Scientist: The starting design is a nanobody against a goby S100-Z-like protein, with residues numbered sequentially along each chain.

Target: MPKLAQGMATIKQVFDEYAKGDNQLSKAELSELLRKEFGMEPGQNAAADKMFNALDQDKSNSIDFKEFVTFVASLTLILNE

Starting design: DVQLVESGGGLVQAGGSLRVSCAASGRTDDIFAMGWFRQAPGKEREFVAAIRFFVRKLYYADSVKGRFTISRDSAKNTVYLQMNSLKPEDTAVYYCAADTSPFSINLRRESKYDYWGQGTQVTVSS

Folding the sequences together gives this model.
């Protein structure tokens, strides 16, 4: 499989794992994703809330895949500085 | 709101070492990164070092690489700058700053930081 397609498939797989089949991440699901994928400790709930609110631009109280890709892009820029 | 207090500045001879500290209080759970900047008399404030809390990346100005080390004690909400092999050119007021935005990039720029300390003077004599 081409590298770009494999990368995109991995991003989708991670999203689907935490979204639990409704194609939306709740605040709790995003917090779990941050903890497991990035090592964020439970005592950092205020930080998780700020990340959720920054991603949930339409105030739907959930994160769709498009918003999640924006998060991944932001992290990619940070990690490659 | 976040409050930042620097300490540990002083007078030191060239070649010596000094550690400055920045203690954060208030809404410290909102902090995603902290940085050190310095300003010598008659000069613009310049970037020295920064540390991200979330992904744990460290950044240094070229002029201090290999001599300065930034570190964090999350239990005490404190960031340190260990300054070794000090030069007279390092003489400045050192400011601590905090970034409370979750996705900031380019932490070398002052505009990324929402809260600032009062500064601590470091003087390196020849």
């Amino acid at each position: 499989m081409p590298k770009l397609a494999q990368g995109m498939a991995t991003i989708k797989q991670v999203f689907d794992e935490y979204a639990k089949g409704d194609n939306q991440l709740s605040k709790a699901e995003l917090s779990e994703l941050l903890r497991k994928e990035f090592g964020m400790e439970p005592g950092q709930n205020a930080a998780a809330d700020k990340m959720f609110n920054a991603l949930d631009q339409d105030k739907s109280n959930s994160i769709d895949f498009k918003e999640f890709v924006t998060f991944v892009a932001s992290l990619t820029l940070i990690l490659n500085e | 709101d976040v409050q930042l207090v620097e300490s540990g500045g002083g007078l030191v001879q060239a070649g010596g070492s000094l550690r400055v500290s920045c203690a954060a209080s208030g809404r410290t759970d909102d902090i995603f990164a902290m940085g050190w900047f310095r300003q010598a008399p008659g000069k613009e404030r310049e970037f020295v070092a920064a540390i991200r809390f979330f992904v744990r990346k460290l950044y240094y100005a070229d002029s201090v690489k290999g001599r300065f080390t930034i570190s964090r004690d999350s239990a005490k909400n404190t960031v340190y700058l260990q300054m070794n092999s000090l030069k007279p050119e390092d003489t400045a007021v050192y400011y601590c700053a905090a970034d409370t935005s979750p996705f900031s990039i380019n932490l070398r720029r002052e505009s990324k930081y929402d809260y600032w300390g009062q500064g601590t003077q470091v003087t390196v004599s020849s």

How does it sit?

Colleague: Every structure and binding effect here comes from computation, not experiment. The binder's CDR loops cover a largely hydrophobic, helical surface. Phe32 in CDR1 and Phe54 in CDR2 flank the target's Met51, while Phe103 in CDR3 lies against target Met51, Leu55, Phe71 and Ser74. At the edge, the target's terminal Glu81 forms a salt bridge with binder Arg52 and hydrogen bonds with Lys57, Tyr59 and Asn106.

Scientist: How does the first trial, Phe32→Met/Phe54→Val, look for binding?

Colleague: Promising: predicted binding improves. Met32 keeps the ring's contacts with target Ala47, Lys50 and Met51. Val54 still meets target Leu34, Met40 and Met51, and adds Ala47. Slimmer hydrophobic side chains may fit better here, though neither mutation can be credited alone. This becomes the working design.

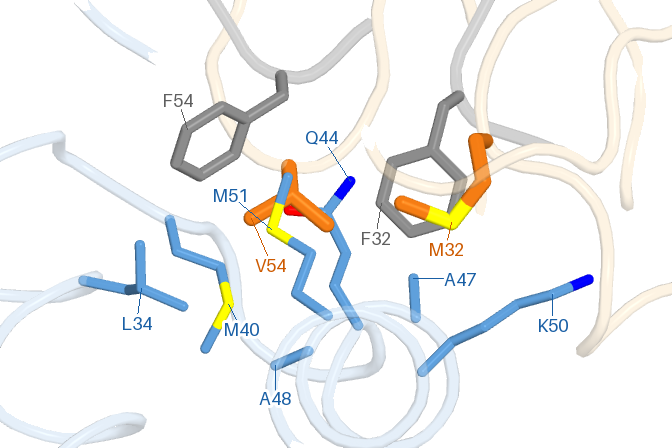
Phe32→Met/Phe54→Val near target Leu34, Met40, Ala47, Lys50 and Met51, with old side chains gray, new ones orange and target residues blue. These views use one predicted model apiece and draw its polar contacts as dashes; the discussion ignores those that don't recur across predictions.

Scientist: If CDR3 carried Ile105→Leu/Asn106→Asp, would binding get stronger?

Colleague: Yes, it is predicted to. Ile105 only grazes target Leu77, Ile78 and Glu81, whereas leucine, branching farther from the backbone, settles against them. Asp106 keeps the backbone hydrogen bond to Glu81 but puts like charges close together, so I suspect the packing drives the gain. Both mutations carry forward.

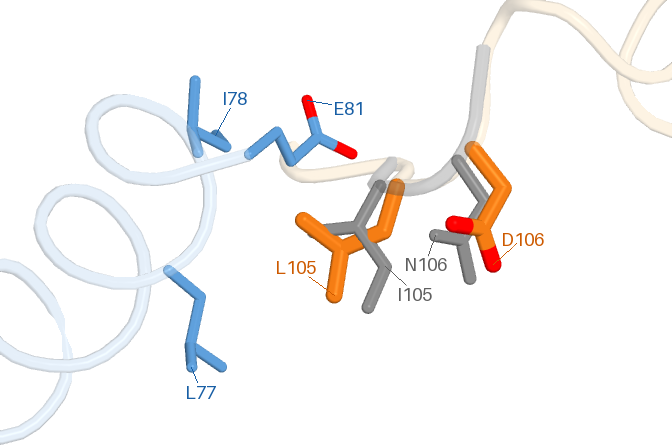
Ile105→Leu/Asn106→Asp beside target Leu77, Ile78 and Glu81.

Scientist: In what direction, if any, would Met32→Phe/Arg52→Asn move binding?

Colleague: Sharply downward, by prediction. Phe32 touches the same target residues as methionine. In CDR2, however, short, neutral Asn52 loses arginine's salt bridge to target Glu81 and hardly reaches Ile78. That is probably the larger cost, and the working design stays.

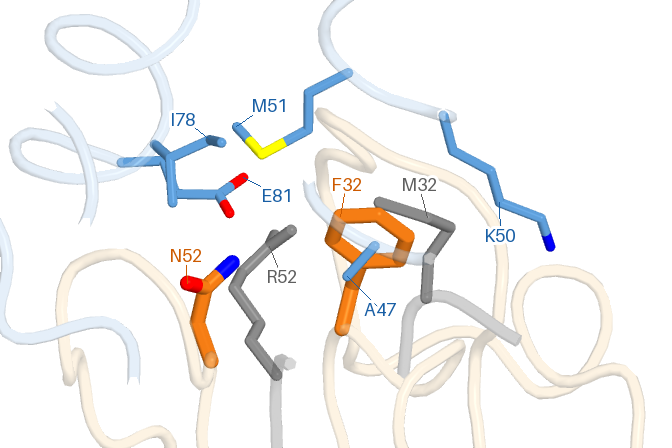
Met32→Phe/Arg52→Asn with target Ala47, Lys50, Met51, Ile78 and Glu81.

Scientist: Would you label Ile31→Val, in CDR1, a gain, a loss or neutral?

Colleague: Neutral, as modelled. Either side chain merely brushes target Ala47, so trimming a methyl group costs little. Ile31 remains.

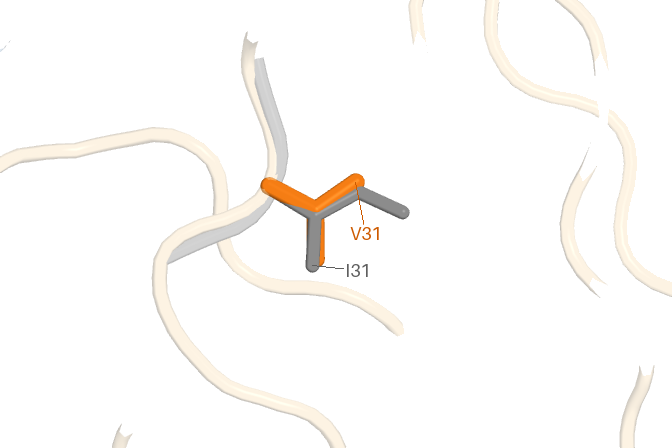
Ile31→Val, with no target residue near enough to draw.

Scientist: Will the target be bound less tightly after Asp29→Glu, also in CDR1?

Colleague: No, about equally tightly in the prediction. Aspartate rests on target Ala46. The longer glutamate keeps the charge but only skims Ala46, Ala47 and Lys50, forming no salt bridge. Asp29 stays.

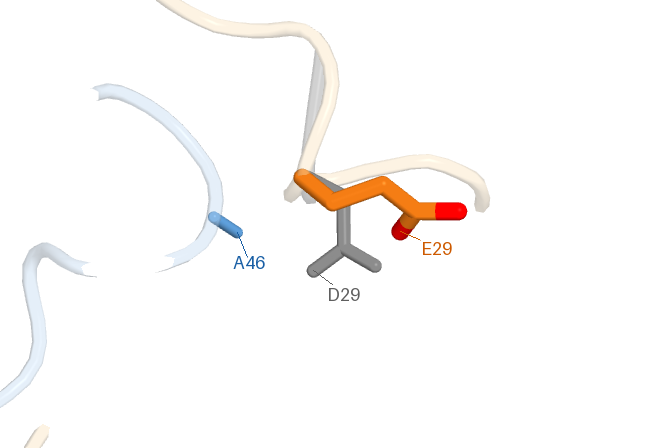
Asp29→Glu next to target Ala46.

Scientist: Do you estimate that Val55→Asp/Phe103→Gly improves, impairs or maintains binding?

Colleague: It likely impairs it severely; the prediction finds no reliable pose. In the working design, CDR2's Val55 lies against target Phe38, Leu75 and Leu79, and Phe103 covers the patch around Met51 and Phe71. Putting a charge among the former and stripping the ring from the latter presumably undoes the hydrophobic core. Neither is kept.

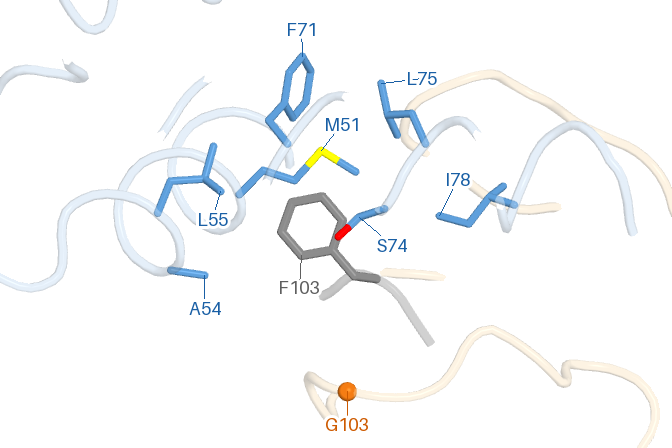
Phe103→Gly, laid onto the earlier pose, with target Met51, Leu55, Phe71 and Ser74.

Scientist: How does Tyr59→Phe/Phe103→Leu look?

Colleague: Poor: predicted binding deteriorates greatly. CDR2's Phe59 still touches target Glu81, but without the hydroxyl it cannot hydrogen bond. Leu103 keeps target Met51, Phe71 and Ser74 and reaches Ile78, yet loses Leu55. Both changes are chemically conservative, and either could be responsible. The pair is dropped.

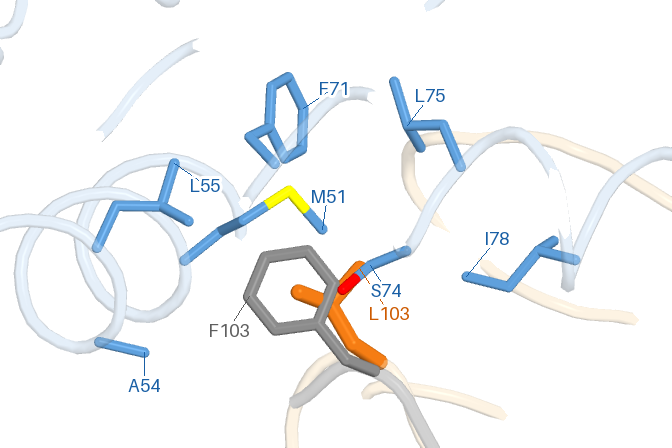
Phe103→Leu among target Met51, Leu55, Phe71, Ser74 and Ile78.

Scientist: With Arg52→Ile/Asp106→His, would binding get stronger?

Colleague: No, it is expected to weaken. His106 removes the charge repulsion with target Glu81 and adds a hydrogen bond to it. But Ile52 gives up the salt bridge and most of the contact with target Ile78, which apparently outweighs any benefit. Arg52 and Asp106 stay.

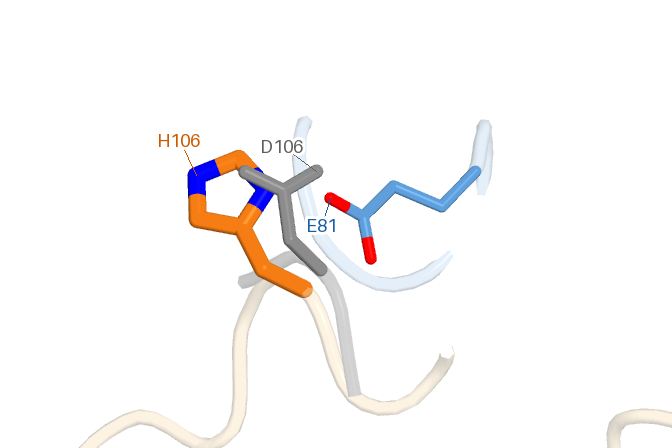
Asp106→His beside target Glu81.

Scientist: Which way, if any, would Thr100→Tyr in CDR3 move binding?

Colleague: Upward, in the model. Both residues hydrogen bond to target Lys50 through their backbone, so direct contacts don't explain it. Binder Asp30 gains packing against target Ala46 and Lys50, while Pro102 loses target Ala54, hinting that the ring shifts the surrounding loops. Tyr100 joins the working design.

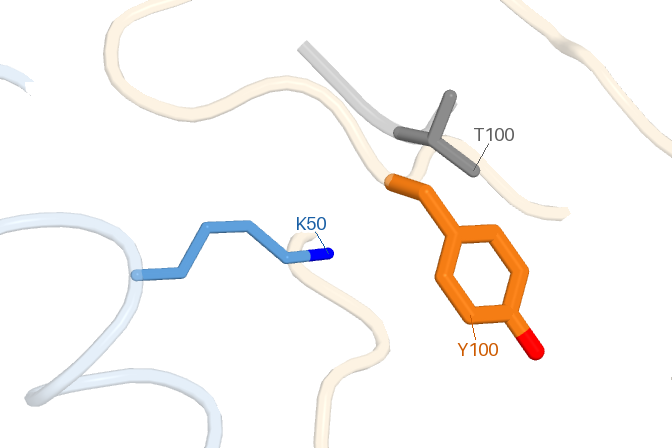
Thr100→Tyr near target Lys50.

Scientist: Is Val54→Phe/Leu105→Val a gain, a loss or neutral?

Colleague: A large predicted loss. Phe54 keeps target Leu34, Met40 and Met51 and trades Gln44 for Leu75, which the binder's Val55 stops touching. Val105 is too short to do more than graze target Leu77, Ile78 and Glu81. Crowding at one site and a gap at the other could both contribute. Val54 and Leu105 remain.

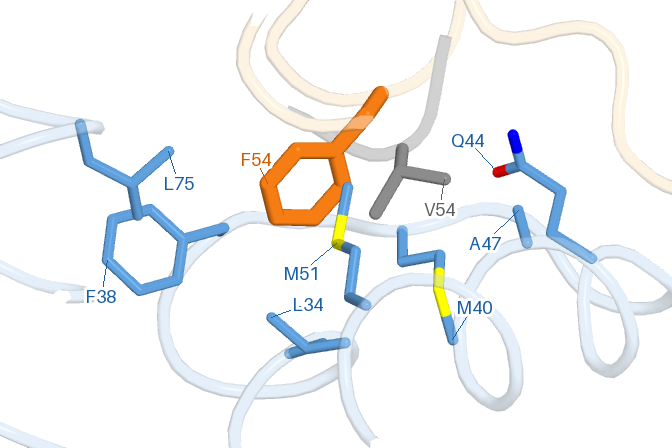
Val54→Phe among target Leu34, Met40, Gln44, Met51 and Leu75.

Scientist: Will the target be held less tightly after Phe103→Lys/Leu107→Arg, both in CDR3?

Colleague: Yes, far less tightly by prediction, with no dependable pose. Leu107 has no consistent target contact to lose, but Phe103 now sits among target Met51, Ala54, Leu55, Phe71, Ser74 and Leu75. Burying lysine's charge in that mostly nonpolar pocket is the likelier problem. The working design stands.

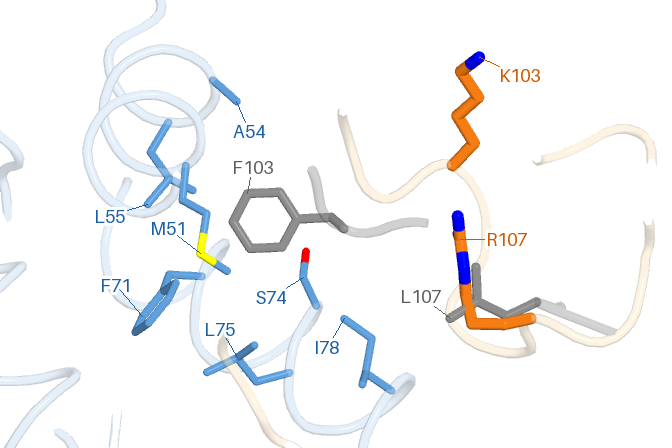
Phe103→Lys/Leu107→Arg, laid onto the earlier pose, with target Met51, Leu55, Phe71 and Leu75.

Scientist: Would Asp29→Leu improve, impair or maintain binding?

Colleague: It likely maintains it, going by the model. Leucine exchanges aspartate's packing on target Ala46 for glancing contact with Ala46 and Ala47. Since glutamate is also neutral, this edge position seems to need no particular charge. Asp29 is retained.

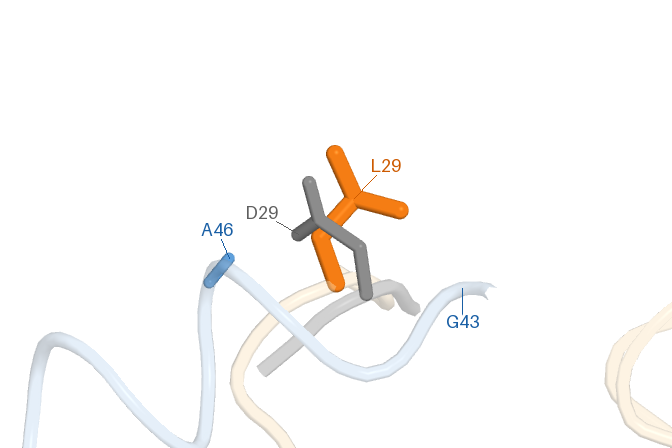
Asp29→Leu near target Gly43 and Ala46.

Scientist: How does Met32→Gln/Phe53→Ile, spanning CDR1 and CDR2, look for binding?

Colleague: Unremarkable, with predicted binding about unchanged. Gln32 swaps packing on target Ala47, Lys50 and Met51 for a hydrogen bond to Ala47's backbone. Ile53 sits against target Gln44, which phenylalanine scarcely reaches. Gains and losses may cancel, and neither mutation is adopted.

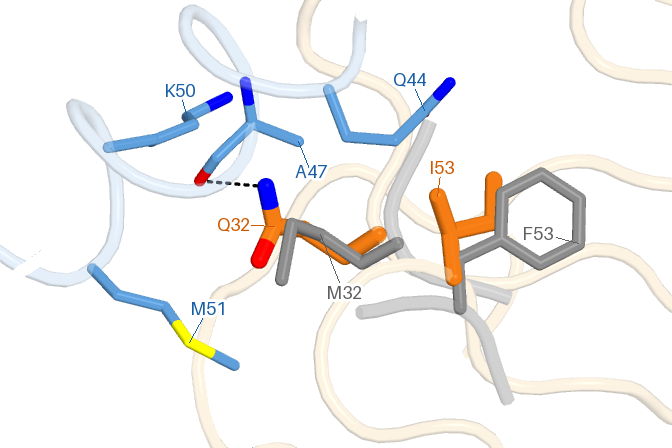
Met32→Gln/Phe53→Ile with target Gln44, Ala47, Lys50 and Met51.

Scientist: If CDR3 carried Pro102→Trp/Leu107→Lys, would binding strengthen?

Colleague: No, it is predicted to weaken greatly. Trp102 keeps proline's contacts with target Lys50 and Met51 and spreads onto Ala54, Phe71 and Ser74, while Lys107 only brushes target Glu81. Meanwhile the binder's Phe103 loses target Met51, Ala54 and Leu55. The bulky indole seems to push its neighbour out of place, so extra contacts at one residue can mislead. Both are discarded.

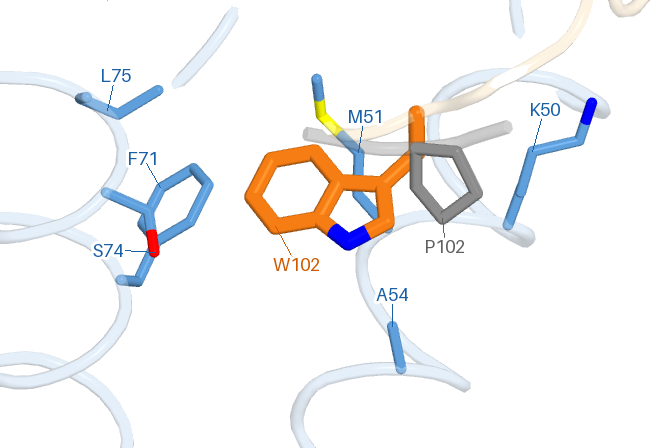
Pro102→Trp against target Lys50, Met51, Ala54, Phe71 and Ser74.

Scientist: In what direction, if any, would Tyr59→Glu/Phe103→Glu take binding?

Colleague: Steeply downward, as computed. Glu59 replaces a hydrogen bond to target Glu81 with a repelling charge. Glu103 leaves the hydrophobic pocket and just skims target Ile78, plausibly because a carboxylate is costly to bury. The working design is unchanged.

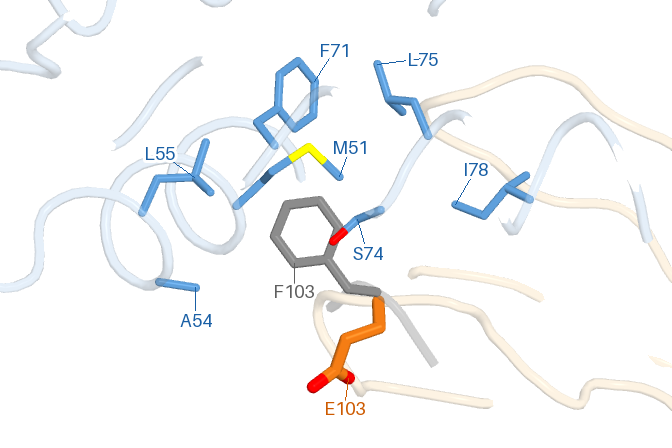
Phe103→Glu with target Met51, Leu55, Phe71, Leu75 and Ile78.

Scientist: How would you label Asp29→Tyr/Asp30→Leu in CDR1: gain, loss or neutral?

Colleague: A large predicted loss, with no trustworthy pose. Asp29 only rests on target Ala46, whereas Asp30 also packs against target Lys50 and holds it by a salt bridge and a backbone hydrogen bond. Leucine cannot pair with that charge. Position 29 tolerates other substitutions, so I suspect Asp30's removal, though tyrosine's bulk may matter. Both aspartates stay.

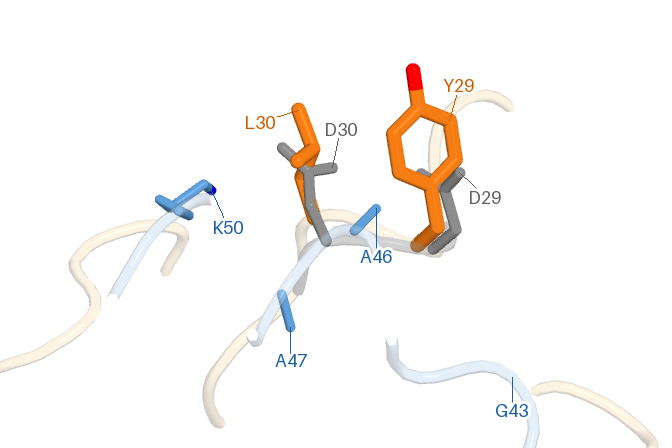
Asp29→Tyr/Asp30→Leu, laid onto the earlier pose, near target Ala46, Ala47 and Lys50.

Scientist: Will binding be less tight after Asp30→Ile/Phe103→Gln?

Colleague: Yes, much less tight in the prediction. Ile30 keeps target Ala46 but loses its hold on Lys50. Polar Gln103 makes only faint contact with target Met51, Ala54, Leu55 and Ser74, and none with Phe71 or Leu75. Both losses probably count, and neither mutation is kept.

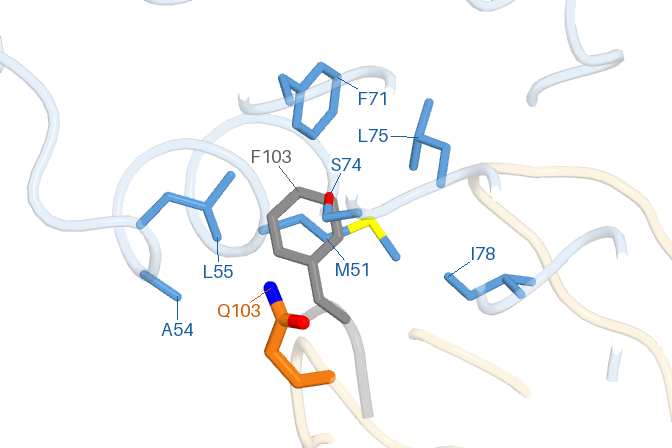
Phe103→Gln among target Met51, Ala54, Leu55, Phe71, Ser74 and Leu75.

Scientist: Which design comes out best overall?

Colleague: The one carrying Phe32→Met/Phe54→Val/Thr100→Tyr/Ile105→Leu/Asn106→Asp. It is predicted to bind far better than the start, with a confidently modelled interface.

Final design: DVQLVESGGGLVQAGGSLRVSCAASGRTDDIMAMGWFRQAPGKEREFVAAIRFVVRKLYYADSVKGRFTISRDSAKNTVYLQMNSLKPEDTAVYYCAADYSPFSLDLRRESKYDYWGQGTQVTVSS

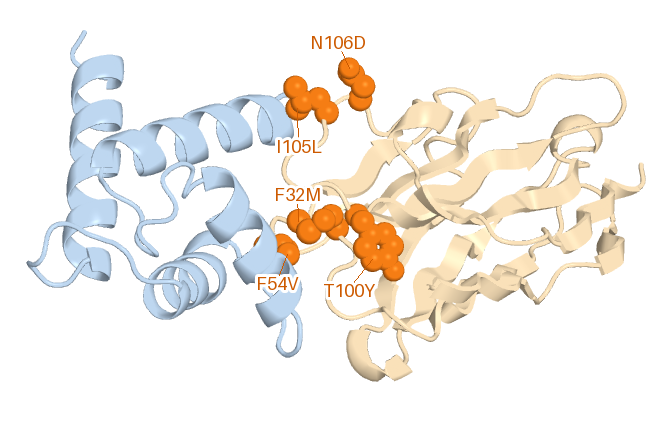
The whole final complex, with the target pale blue, the binder pale orange and side chains that differ from the start as orange spheres.

Scientist: So what does this target want from a binder?

Colleague: The predictions favor a well-fitted hydrophobic core. Binder Phe103 fills the pocket around target Met51, Leu55 and Phe71, with compact Pro102 beside it. Valines at 54 and 55 cover the target's Leu34, Met40, Phe38 and Leu75, and Leu105 meets its Leu77 and Ile78. Around that core they favor polar partners: binder Arg52 and Tyr59 for target Glu81, and binder Asp30 for target Lys50. Tyr100 helps, apparently indirectly. Binder positions 29 and 31 look tolerant, and 32 may be.

Most mutations come in pairs, so individual blame is an inference. Still, the predictions argue against shrinking Phe103 or making it polar, crowding it from position 102, putting charge into the hydrophobic core, shortening Leu105, or giving up the salt bridges from Arg52 and Asp30.